# An antibody Fv against the helical face of NIF3

The surface covered by this antibody Fv is made of two helical stretches and the loops beside them, a mixture of charged side chains, polar groups and small hydrophobic patches. It belongs to NGG1p interacting factor NIF3 from Candidatus Gottesmanbacteria, and the sequence used may be a single domain of that protein. All structures here are computed, as is every verdict on whether an edit helps, harms or preserves binding; nothing is measured.

Target: MYKFFVFCPRDEKIVEQIIHTASQAGAGTVGKYTHCAFITEGHGTWYPLPGAEPTIGKVRELSKEEEVRIEMECPKEKMQKVFEAVRKVHPYDKISIDAFSIERFE

Starting Fv: VH: QVQLQQSGPELVKPGASVKISCKASGYTSDFDIINWVKQRPGQGLEWIGRINLLHGKTNYSEKFKGKATLTADKSSSTAYMHLSSLTSVDSAVYFCARLVYDPDLDENQEYWGQGTSVTVSS VL: DILLTQSPAILSVSPGERVSLSCRASQSVGTSLHWYQQRTNGSPRPLIKYADELVSGIPSRFSGSGSGTDFTLNINSVESEDIADYFCQQEPGNASTFGAGTKLELK

Predicted starting complex, target first:
Amino acid sequence: MYKFFVFCPRDEKIVEQIIHTASQAGAGTVGKYTHCAFITEGHGTWYPLPGAEPTIGKVRELSKEEEVRIEMECPKEKMQKVFEAVRKVHPYDKISIDAFSIERFE
Amino acid sequence: QVQLQQSGPELVKPGASVKISCKASGYTSDFDIINWVKQRPGQGLEWIGRINLLHGKTNYSEKFKGKATLTADKSSSTAYMHLSSLTSVDSAVYFCARLVYDPDLDENQEYWGQGTSVTVSS
Amino acid sequence: DILLTQSPAILSVSPGERVSLSCRASQSVGTSLHWYQQRTNGSPRPLIKYADELVSGIPSRFSGSGSGTDFTLNINSVESEDIADYFCQQEPGNASTFGAGTKLELK
Repeated sequence: MYKFFVFCPRDEKIVEQIIHTASQAGAGTVGKYTHCAFITEGHGTWYPLPGAEPTIGKVRELSKEEEVRIEMECPKEKMQKVFEAVRKVHPYDKISIDAFSIERFE
Repeated sequence: QVQLQQSGPELVKPGASVKISCKASGYTSDFDIINWVKQRPGQGLEWIGRINLLHGKTNYSEKFKGKATLTADKSSSTAYMHLSSLTSVDSAVYFCARLVYDPDLDENQEYWGQGTSVTVSS
Repeated sequence: DILLTQSPAILSVSPGERVSLSCRASQSVGTSLHWYQQRTNGSPRPLIKYADELVSGIPSRFSGSGSGTDFTLNINSVESEDIADYFCQQEPGNASTFGAGTKLELK
């Protein structure tokens, strides 16, 4: 099992589409429940260096944006499919998803 | 039970523009993705680009940047592709394809329109 | 762009034969590879998604396999209605490409 996070704009419909898309790819299934996710509201910051092409913000300015962190889990063998599916629907042109192994206890 | 109806054939002169429509009937959702594909006579398929109906983000094949522009109108369930500055190499059949969540099957289904023929003649 | 090379370009078969169609990617696409059938004057028809997932309503004689760069579409026992062009498509990331296709025809 992997646990992973997806960051996105604070928009209810965008969050729903990402969770739905990830679920269709194999994430977020716990027993007989699908679309399982934990949602945290917050903000992200970044400072684009010269040569960056930021989707939001300007080169050499600290950016702060309201974001949502979506937490889901999936089988290890599904993680690549989940990442590709989420990337396809994500409003940002480039994203990365870091995943870490977990032990599931029930 | 989604059906996609595309606009009819276009016969145009070089340098003109066309706007092809792709209208869905039946169940659709805000989460649908629409792809556009080109096929010249007797040739294979070329991906043009896609539009995410939820937030309007588009992605284009490098070959079609500046040639194609994708838009959609959610209220009429219609997607559009605008092709500009047409030349003979743009003569082709153009397809739309829509990825729709089917809640009865709990899976996404991909539906294709019938194709729109565009002929550029001198 | 990722190049997809399909082979053979043309495959002649008799009804009942088992056939395999190849699709090779110029770089890894994971399992983000899909197969389509297109009959003469028809629209593309999805057959296999994500390398090996059979699309609902597609006959079980169709199957897919592979990951990374090498993919195969299998037709267990060819029927006359299977005469068509077959295309592979990859979608890892923000862009997509199709292979040039394999034409399946009767002997």

Numbering runs sequentially along each chain and follows no antibody scheme. Binder residues are marked VH or VL, and unmarked residues are the target's.

In the starting model, VH CDR-H1 and CDR-H2 meet the helix bearing Lys13, Ile14 and Gln17, and CDR-H3 lies farther along it at His20 and Gln24. CDR-H2 also reaches the loop from His90 to Asp93. VL faces Lys81, Glu84 and Lys88 on the other helix. Each design is made from the running best, initially the starting Fv, and is compared with it.

## CDR-H2 and the edge of CDR-L3

With VH Lys57His/VL Pro92Tyr, computed binding goes down. VH Lys57 normally forms a salt bridge with Asp93, lies against Pro91 and hydrogen-bonds to the backbone of His90 and Tyr92. Histidine is shorter and mostly neutral, so it is probably a poor substitute, while VL Tyr92 adds bulk where proline only grazes Glu84 and Arg87. The model cannot place this Fv reliably, leaving either edit a possible cause, and both are dropped.

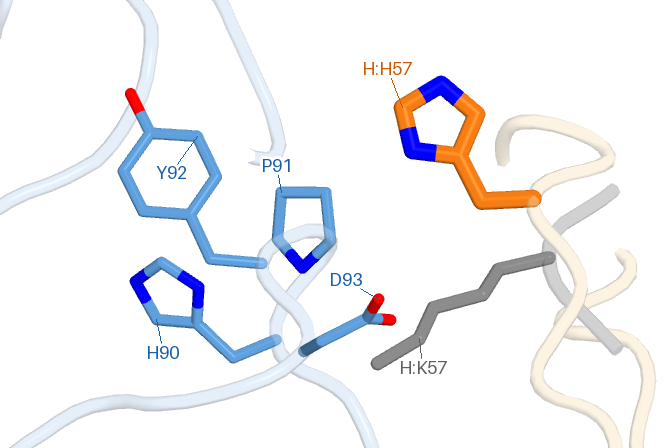
VH Lys57His beside His90, Pro91, Tyr92 and Asp93, with the old side chain gray, the new one orange and target residues blue. The close-ups each come from a single predicted structure, whose polar contacts are dashed; the text counts only contacts that most of the models share.

The design VH Leu54Ser/VH Asn59Tyr leaves predicted affinity about level. VH Leu54 rests against Lys13, Ile14 and Gln17; serine gives up Ile14 but adds a hydrogen bond to Gln17. VH Tyr59 exchanges a marginal contact with Asp93 for equally faint ones with Lys88 and His90. Elsewhere, VH Lys57 rearranges its hold on the target loop and VH Asn108 bonds to His20. Gains and losses may cancel, and the starting Fv remains the running best.

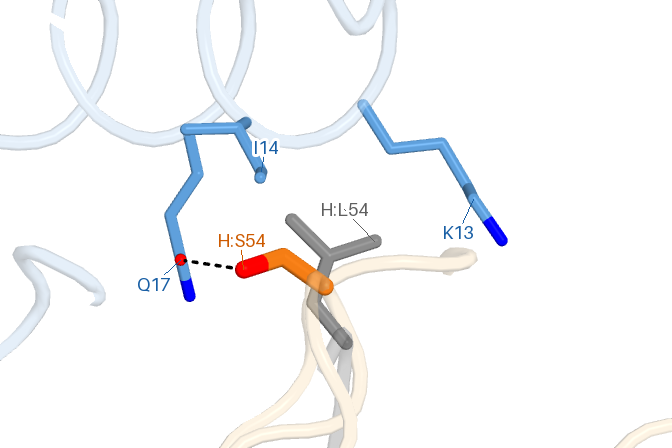
VH Leu54Ser with the target's Lys13, Ile14 and Gln17.

VH Pro103Leu/VL Pro92Val scores above the starting Fv and becomes the running best. The contacts do not explain why: neither residue at VH 103 touches the target consistently, and VL Val92 merely brushes Glu84. Removing prolines frees the backbone and might let the loops settle better, although the decline with VL Tyr92 cautions that not every replacement need help.

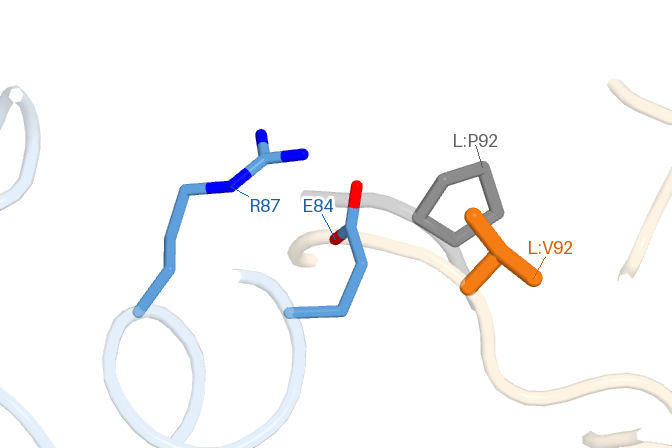
VL Pro92Val near Glu84 and Arg87.

## Around Lys88 and the neighboring helix

Predicted affinity decreases with VH Ile33Tyr/VH Asn59Asp. VH Ile33 hardly reaches Val89, whereas tyrosine lies against both Val89 and Lys88 and hydrogen-bonds to the lysine. VH Asp59, however, brings a negative charge close to Asp93, where asparagine is neutral. Repulsion between the carboxylates plausibly outweighs the added contacts, though the tyrosine is not tested alone. Neither edit is kept.

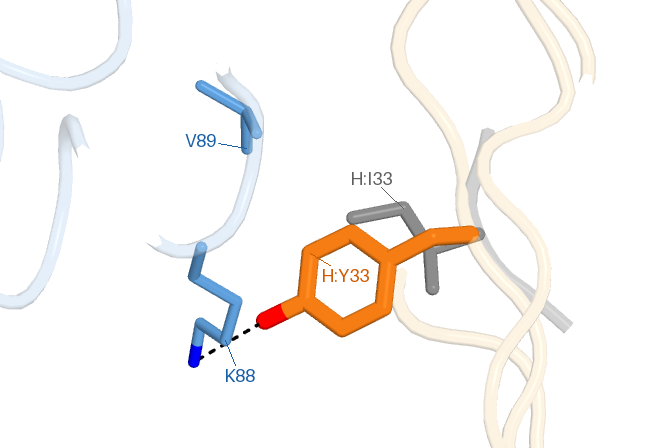
VH Ile33Tyr alongside Lys88 and Val89.

VH Leu54Gln/VL Glu91Trp scores far below the running best. Glutamine puts a longer, polar side chain where leucine meets Ile14 and its neighbors, and tryptophan removes the charge with which VL Glu91 pairs with Lys88. No dependable arrangement of the complex emerges. The missing salt bridge is a reasonable suspect, but its effect cannot be separated from the change in VH.

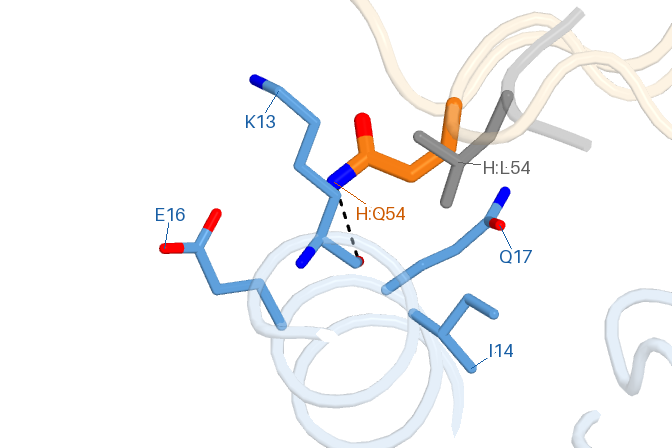
VH Leu54Gln with Lys13, Ile14, Glu16 and Gln17.

Computed binding also falls steeply with VH Phe31Trp/VH Arg50Trp. VH Trp31 retains phenylalanine's contacts with Glu16 and Gln17, including the backbone hydrogen bond, but touches His20 in place of Lys13. VH Trp50 lies against Lys88 as arginine does. The clearest loss is at an unedited position, the salt bridge from VH Lys57 to Asp93, which suggests that the larger rings disturb the surrounding fit.

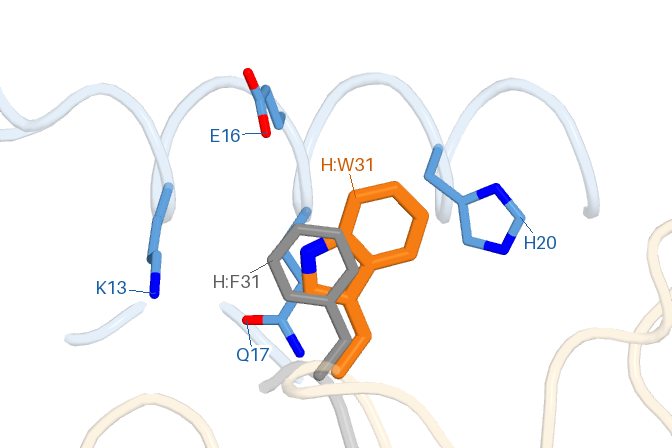
VH Phe31Trp against Lys13, Glu16, Gln17 and His20.

By the model, VH Arg50Ile/VL Tyr50Ile is much less likely to bind. In the running best, VH Arg50 lies along Lys88 and the ring of VL Tyr50 along Lys81. A lysine's hydrocarbon stem makes a useful packing surface, and short, branched isoleucines may fail to cover it. This remains an inference, since the position of the Fv is too uncertain to show new contacts. The running best is unchanged.

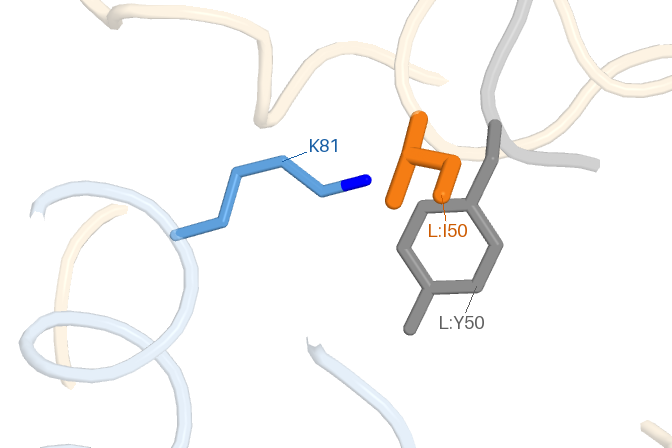
VL Tyr50Ile next to Lys81.

## CDR-H3, CDR-L1 and the middle of the site

VH Asp106Asn/VL Thr31Ser scores about even with the running best. VH Asp106 only skims Gln24 and His35, while asparagine sits against Ser23 and hydrogen-bonds to it and to the backbone of Gln24. VH Tyr101 and VH Leu103 also pick up His35. VL Ser31, lacking threonine's methyl group, loses a faint contact with Lys81. The extra polar bonds may simply replace bonds to water, and the edits are not carried forward.

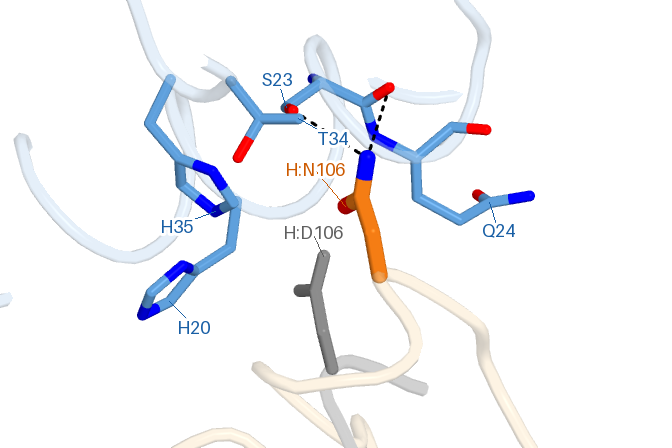
VH Asp106Asn among His20, Ser23, Gln24, Thr34 and His35.

A large decrease in predicted affinity follows VH Asn52Trp/VL Glu91Lys. The small amide of VH Asn52 hydrogen-bonds to Gln17, a role that a bulky indole is unlikely to fill. VL Lys91 reverses the charge facing Lys88, turning an attraction into a probable repulsion. Either could account for the model's failure to settle on a complex, and both are discarded.

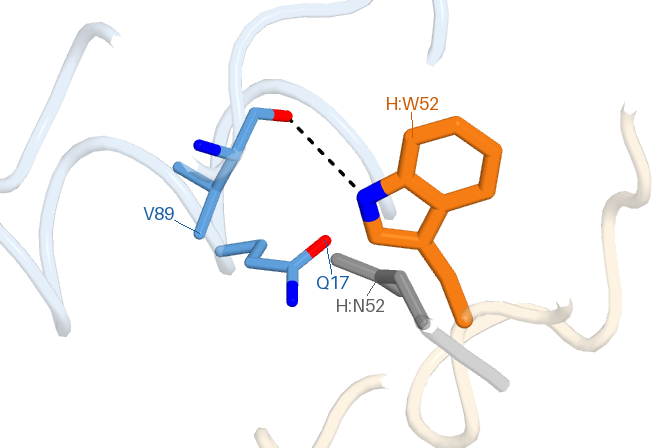
VH Asn52Trp near Gln17 and Val89.

Computed binding goes up with VH Tyr101Met/VL Thr31Val, which becomes the running best. VH Tyr101 rests on His20, whereas flexible methionine also reaches Thr21 and Val89, spanning both helices. VL Val31 replaces a hydroxyl with a methyl group and now lies properly against Lys81. CDR-H3 closes on His20 too, through the backbone of VH Asp102 and the side chain of VH Leu103. Better nonpolar packing is the likely explanation, with the share of each edit unknown.

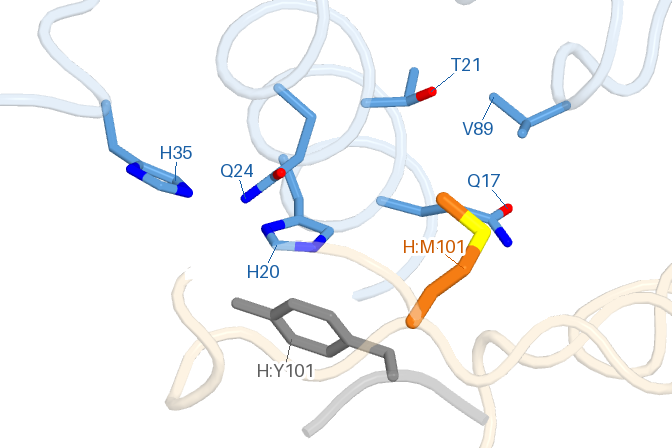
VH Tyr101Met amid Gln17, His20, Thr21, Gln24, His35 and Val89.

VH Leu54Phe/VH Asn108Tyr sends computed binding sharply down. Rigid rings replace the leucine nestled against Lys13, Ile14 and Gln17 and the asparagine that bonds to His20. The model offers no trustworthy placement, so crowding is only a hypothesis. It would fit the earlier tolerance of a small serine at VH 54, but VH Tyr108 could equally be responsible. Neither edit is retained.

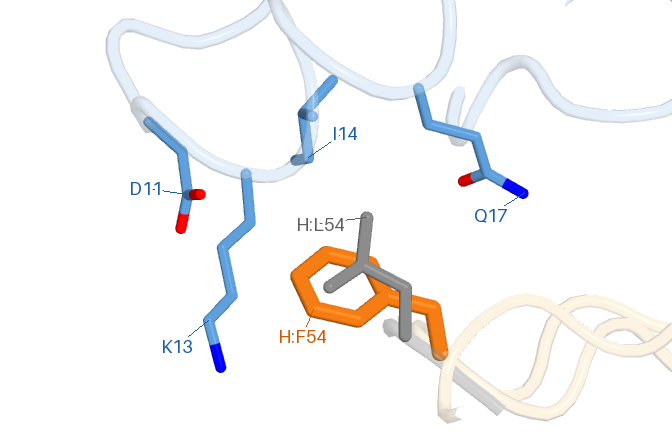
VH Leu54Phe with Asp11, Lys13, Ile14 and Gln17.

## CDR-L3 at Glu84 and Arg87, with CDR-H1 and CDR-H2

Predicted affinity increases with VH Ile34Val/VL Gly93Tyr, and this design takes over as the running best. VL Tyr93 preserves glycine's backbone hydrogen bond to Glu84 and adds a side chain that lies against Arg87; aromatic rings are good partners for arginine's flat, charged end. VH Asn59 now bonds to Asp93 and the backbone of VL Val31 to Gln80, although VH Arg50 comes close to the positive charge of Lys88. Position 34 of VH stays clear of the target, so tyrosine is the more obvious contributor, but an indirect effect of valine is possible.

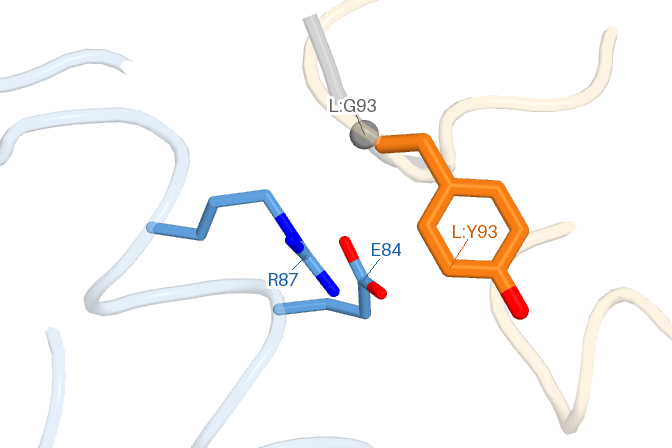
VL Gly93Tyr beside Glu84 and Arg87.

VH Phe31Leu/VL Tyr93Gly scores below the running best. VL Gly93 still bonds to Glu84 but leaves Arg87, and VH Leu31 holds Glu16 and Gln17 while losing Lys13. The bond from VH Asn59 to Asp93 disappears, and VH Ile33 shifts from Lys88 to Val89. The result is consistent with a useful tyrosine at VL 93, without isolating it. Both rings stay in the running best.

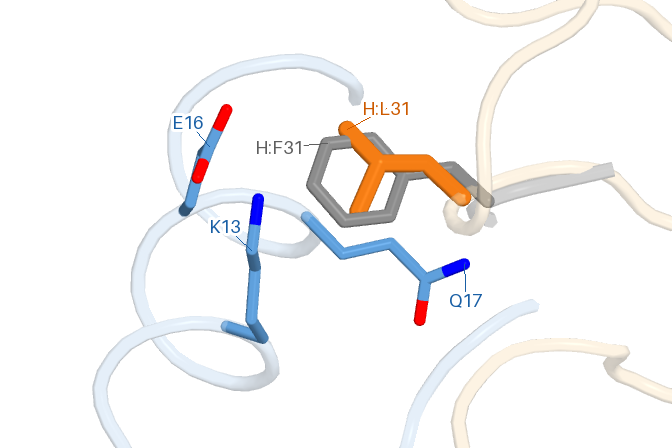
VH Phe31Leu against Lys13, Glu16 and Gln17.

The model finds VH Leu54Arg/VL Tyr93Arg less likely to bind, so it too is set aside. VH Arg54 gains a salt bridge to Asp11 and still touches Lys13, but abandons Ile14 and Gln17. VH Asn52 loses its bond to the Val89 backbone, and VH Met101 leaves Thr21. VL Arg93 keeps tyrosine's contacts, though it sets one positive side chain against another at Arg87. The new ion pair apparently cannot pay for these changes.

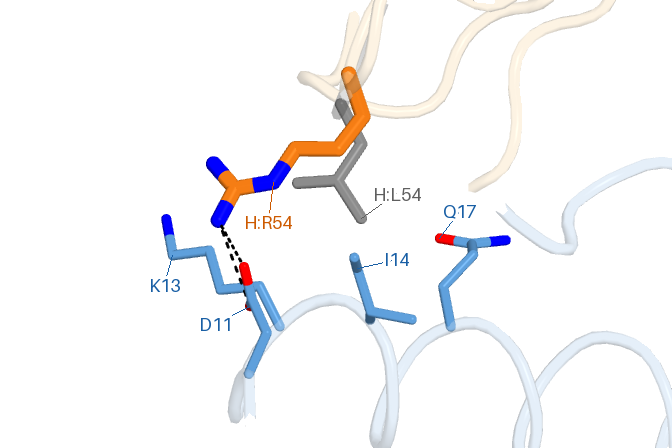
VH Leu54Arg with Asp11, Lys13, Ile14 and Gln17.

With VL Glu91Asp/VL Tyr93Leu, predicted affinity decreases greatly, and the running best stands. VL Asp91 keeps the salt bridge to Lys88, so that pairing alone does not secure the interface. VL Leu93 makes no lasting contact, giving up both Glu84 and Arg87, while VH Ile33 leaves Lys88 and VH Asn59 leaves Asp93. The shorter acid may pull the loop out of position, or leucine may simply fit poorly.

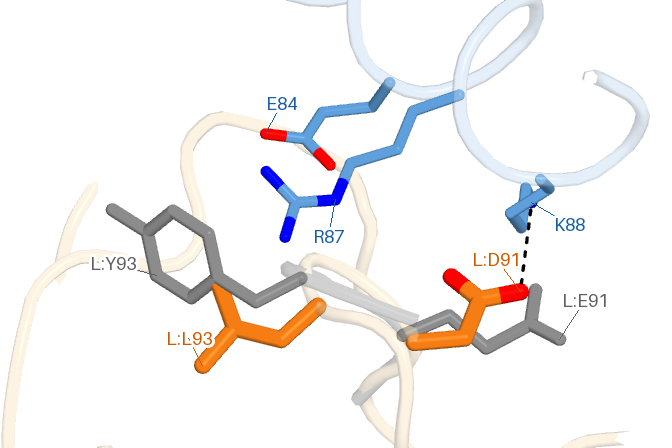
VL Glu91Asp and VL Tyr93Leu facing Glu84, Arg87 and Lys88.

## The whole interface

The best design overall combines VH Ile34Val/Tyr101Met/Pro103Leu with VL Thr31Val/Pro92Val/Gly93Tyr. It scores far above the starting Fv, and its interface is predicted with confidence.

Final Fv: VH: QVQLQQSGPELVKPGASVKISCKASGYTSDFDIVNWVKQRPGQGLEWIGRINLLHGKTNYSEKFKGKATLTADKSSSTAYMHLSSLTSVDSAVYFCARLVMDLDLDENQEYWGQGTSVTVSS VL: DILLTQSPAILSVSPGERVSLSCRASQSVGVSLHWYQQRTNGSPRPLIKYADELVSGIPSRFSGSGSGTDFTLNINSVESEDIADYFCQQEVYNASTFGAGTKLELK

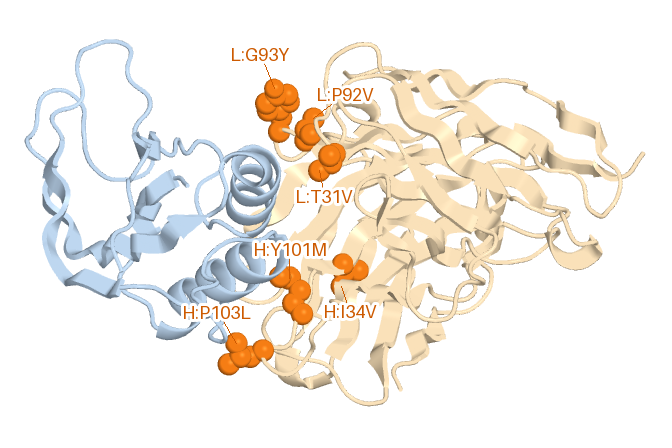
The whole final complex, with the target pale blue, the binder pale orange and side chains that differ from the start as orange spheres.

The predictions favor a binder that answers the target's charges: VH Asp30 for Lys13, VL Glu53 for Lys81, VL Glu91 for Lys88 and VH Lys57 for Asp93. Around these pairs they favor well-fitted packing, with flexible VH Met101 across His20, Thr21 and Val89, VH Leu103 at His20, VL Val31 and VL Tyr50 at Lys81, and aromatic VL Tyr93 at Arg87. The Lys13 to Gln17 stretch appears best served by VH Phe31, the small amide of VH Asn52 and a modest side chain at VH 54, while VH Arg50 is worth keeping beside Lys88.

The predictions argue against an acid at VH 59 beside Asp93, against replacing VL Glu91, and against large rings at VH 50, 52 or 54. Because edits come in pairs, these preferences are provisional for any single position. Added hydrogen bonds and salt bridges do not reliably raise computed binding here; the favored designs extend the packing while keeping the existing charge pairs in place.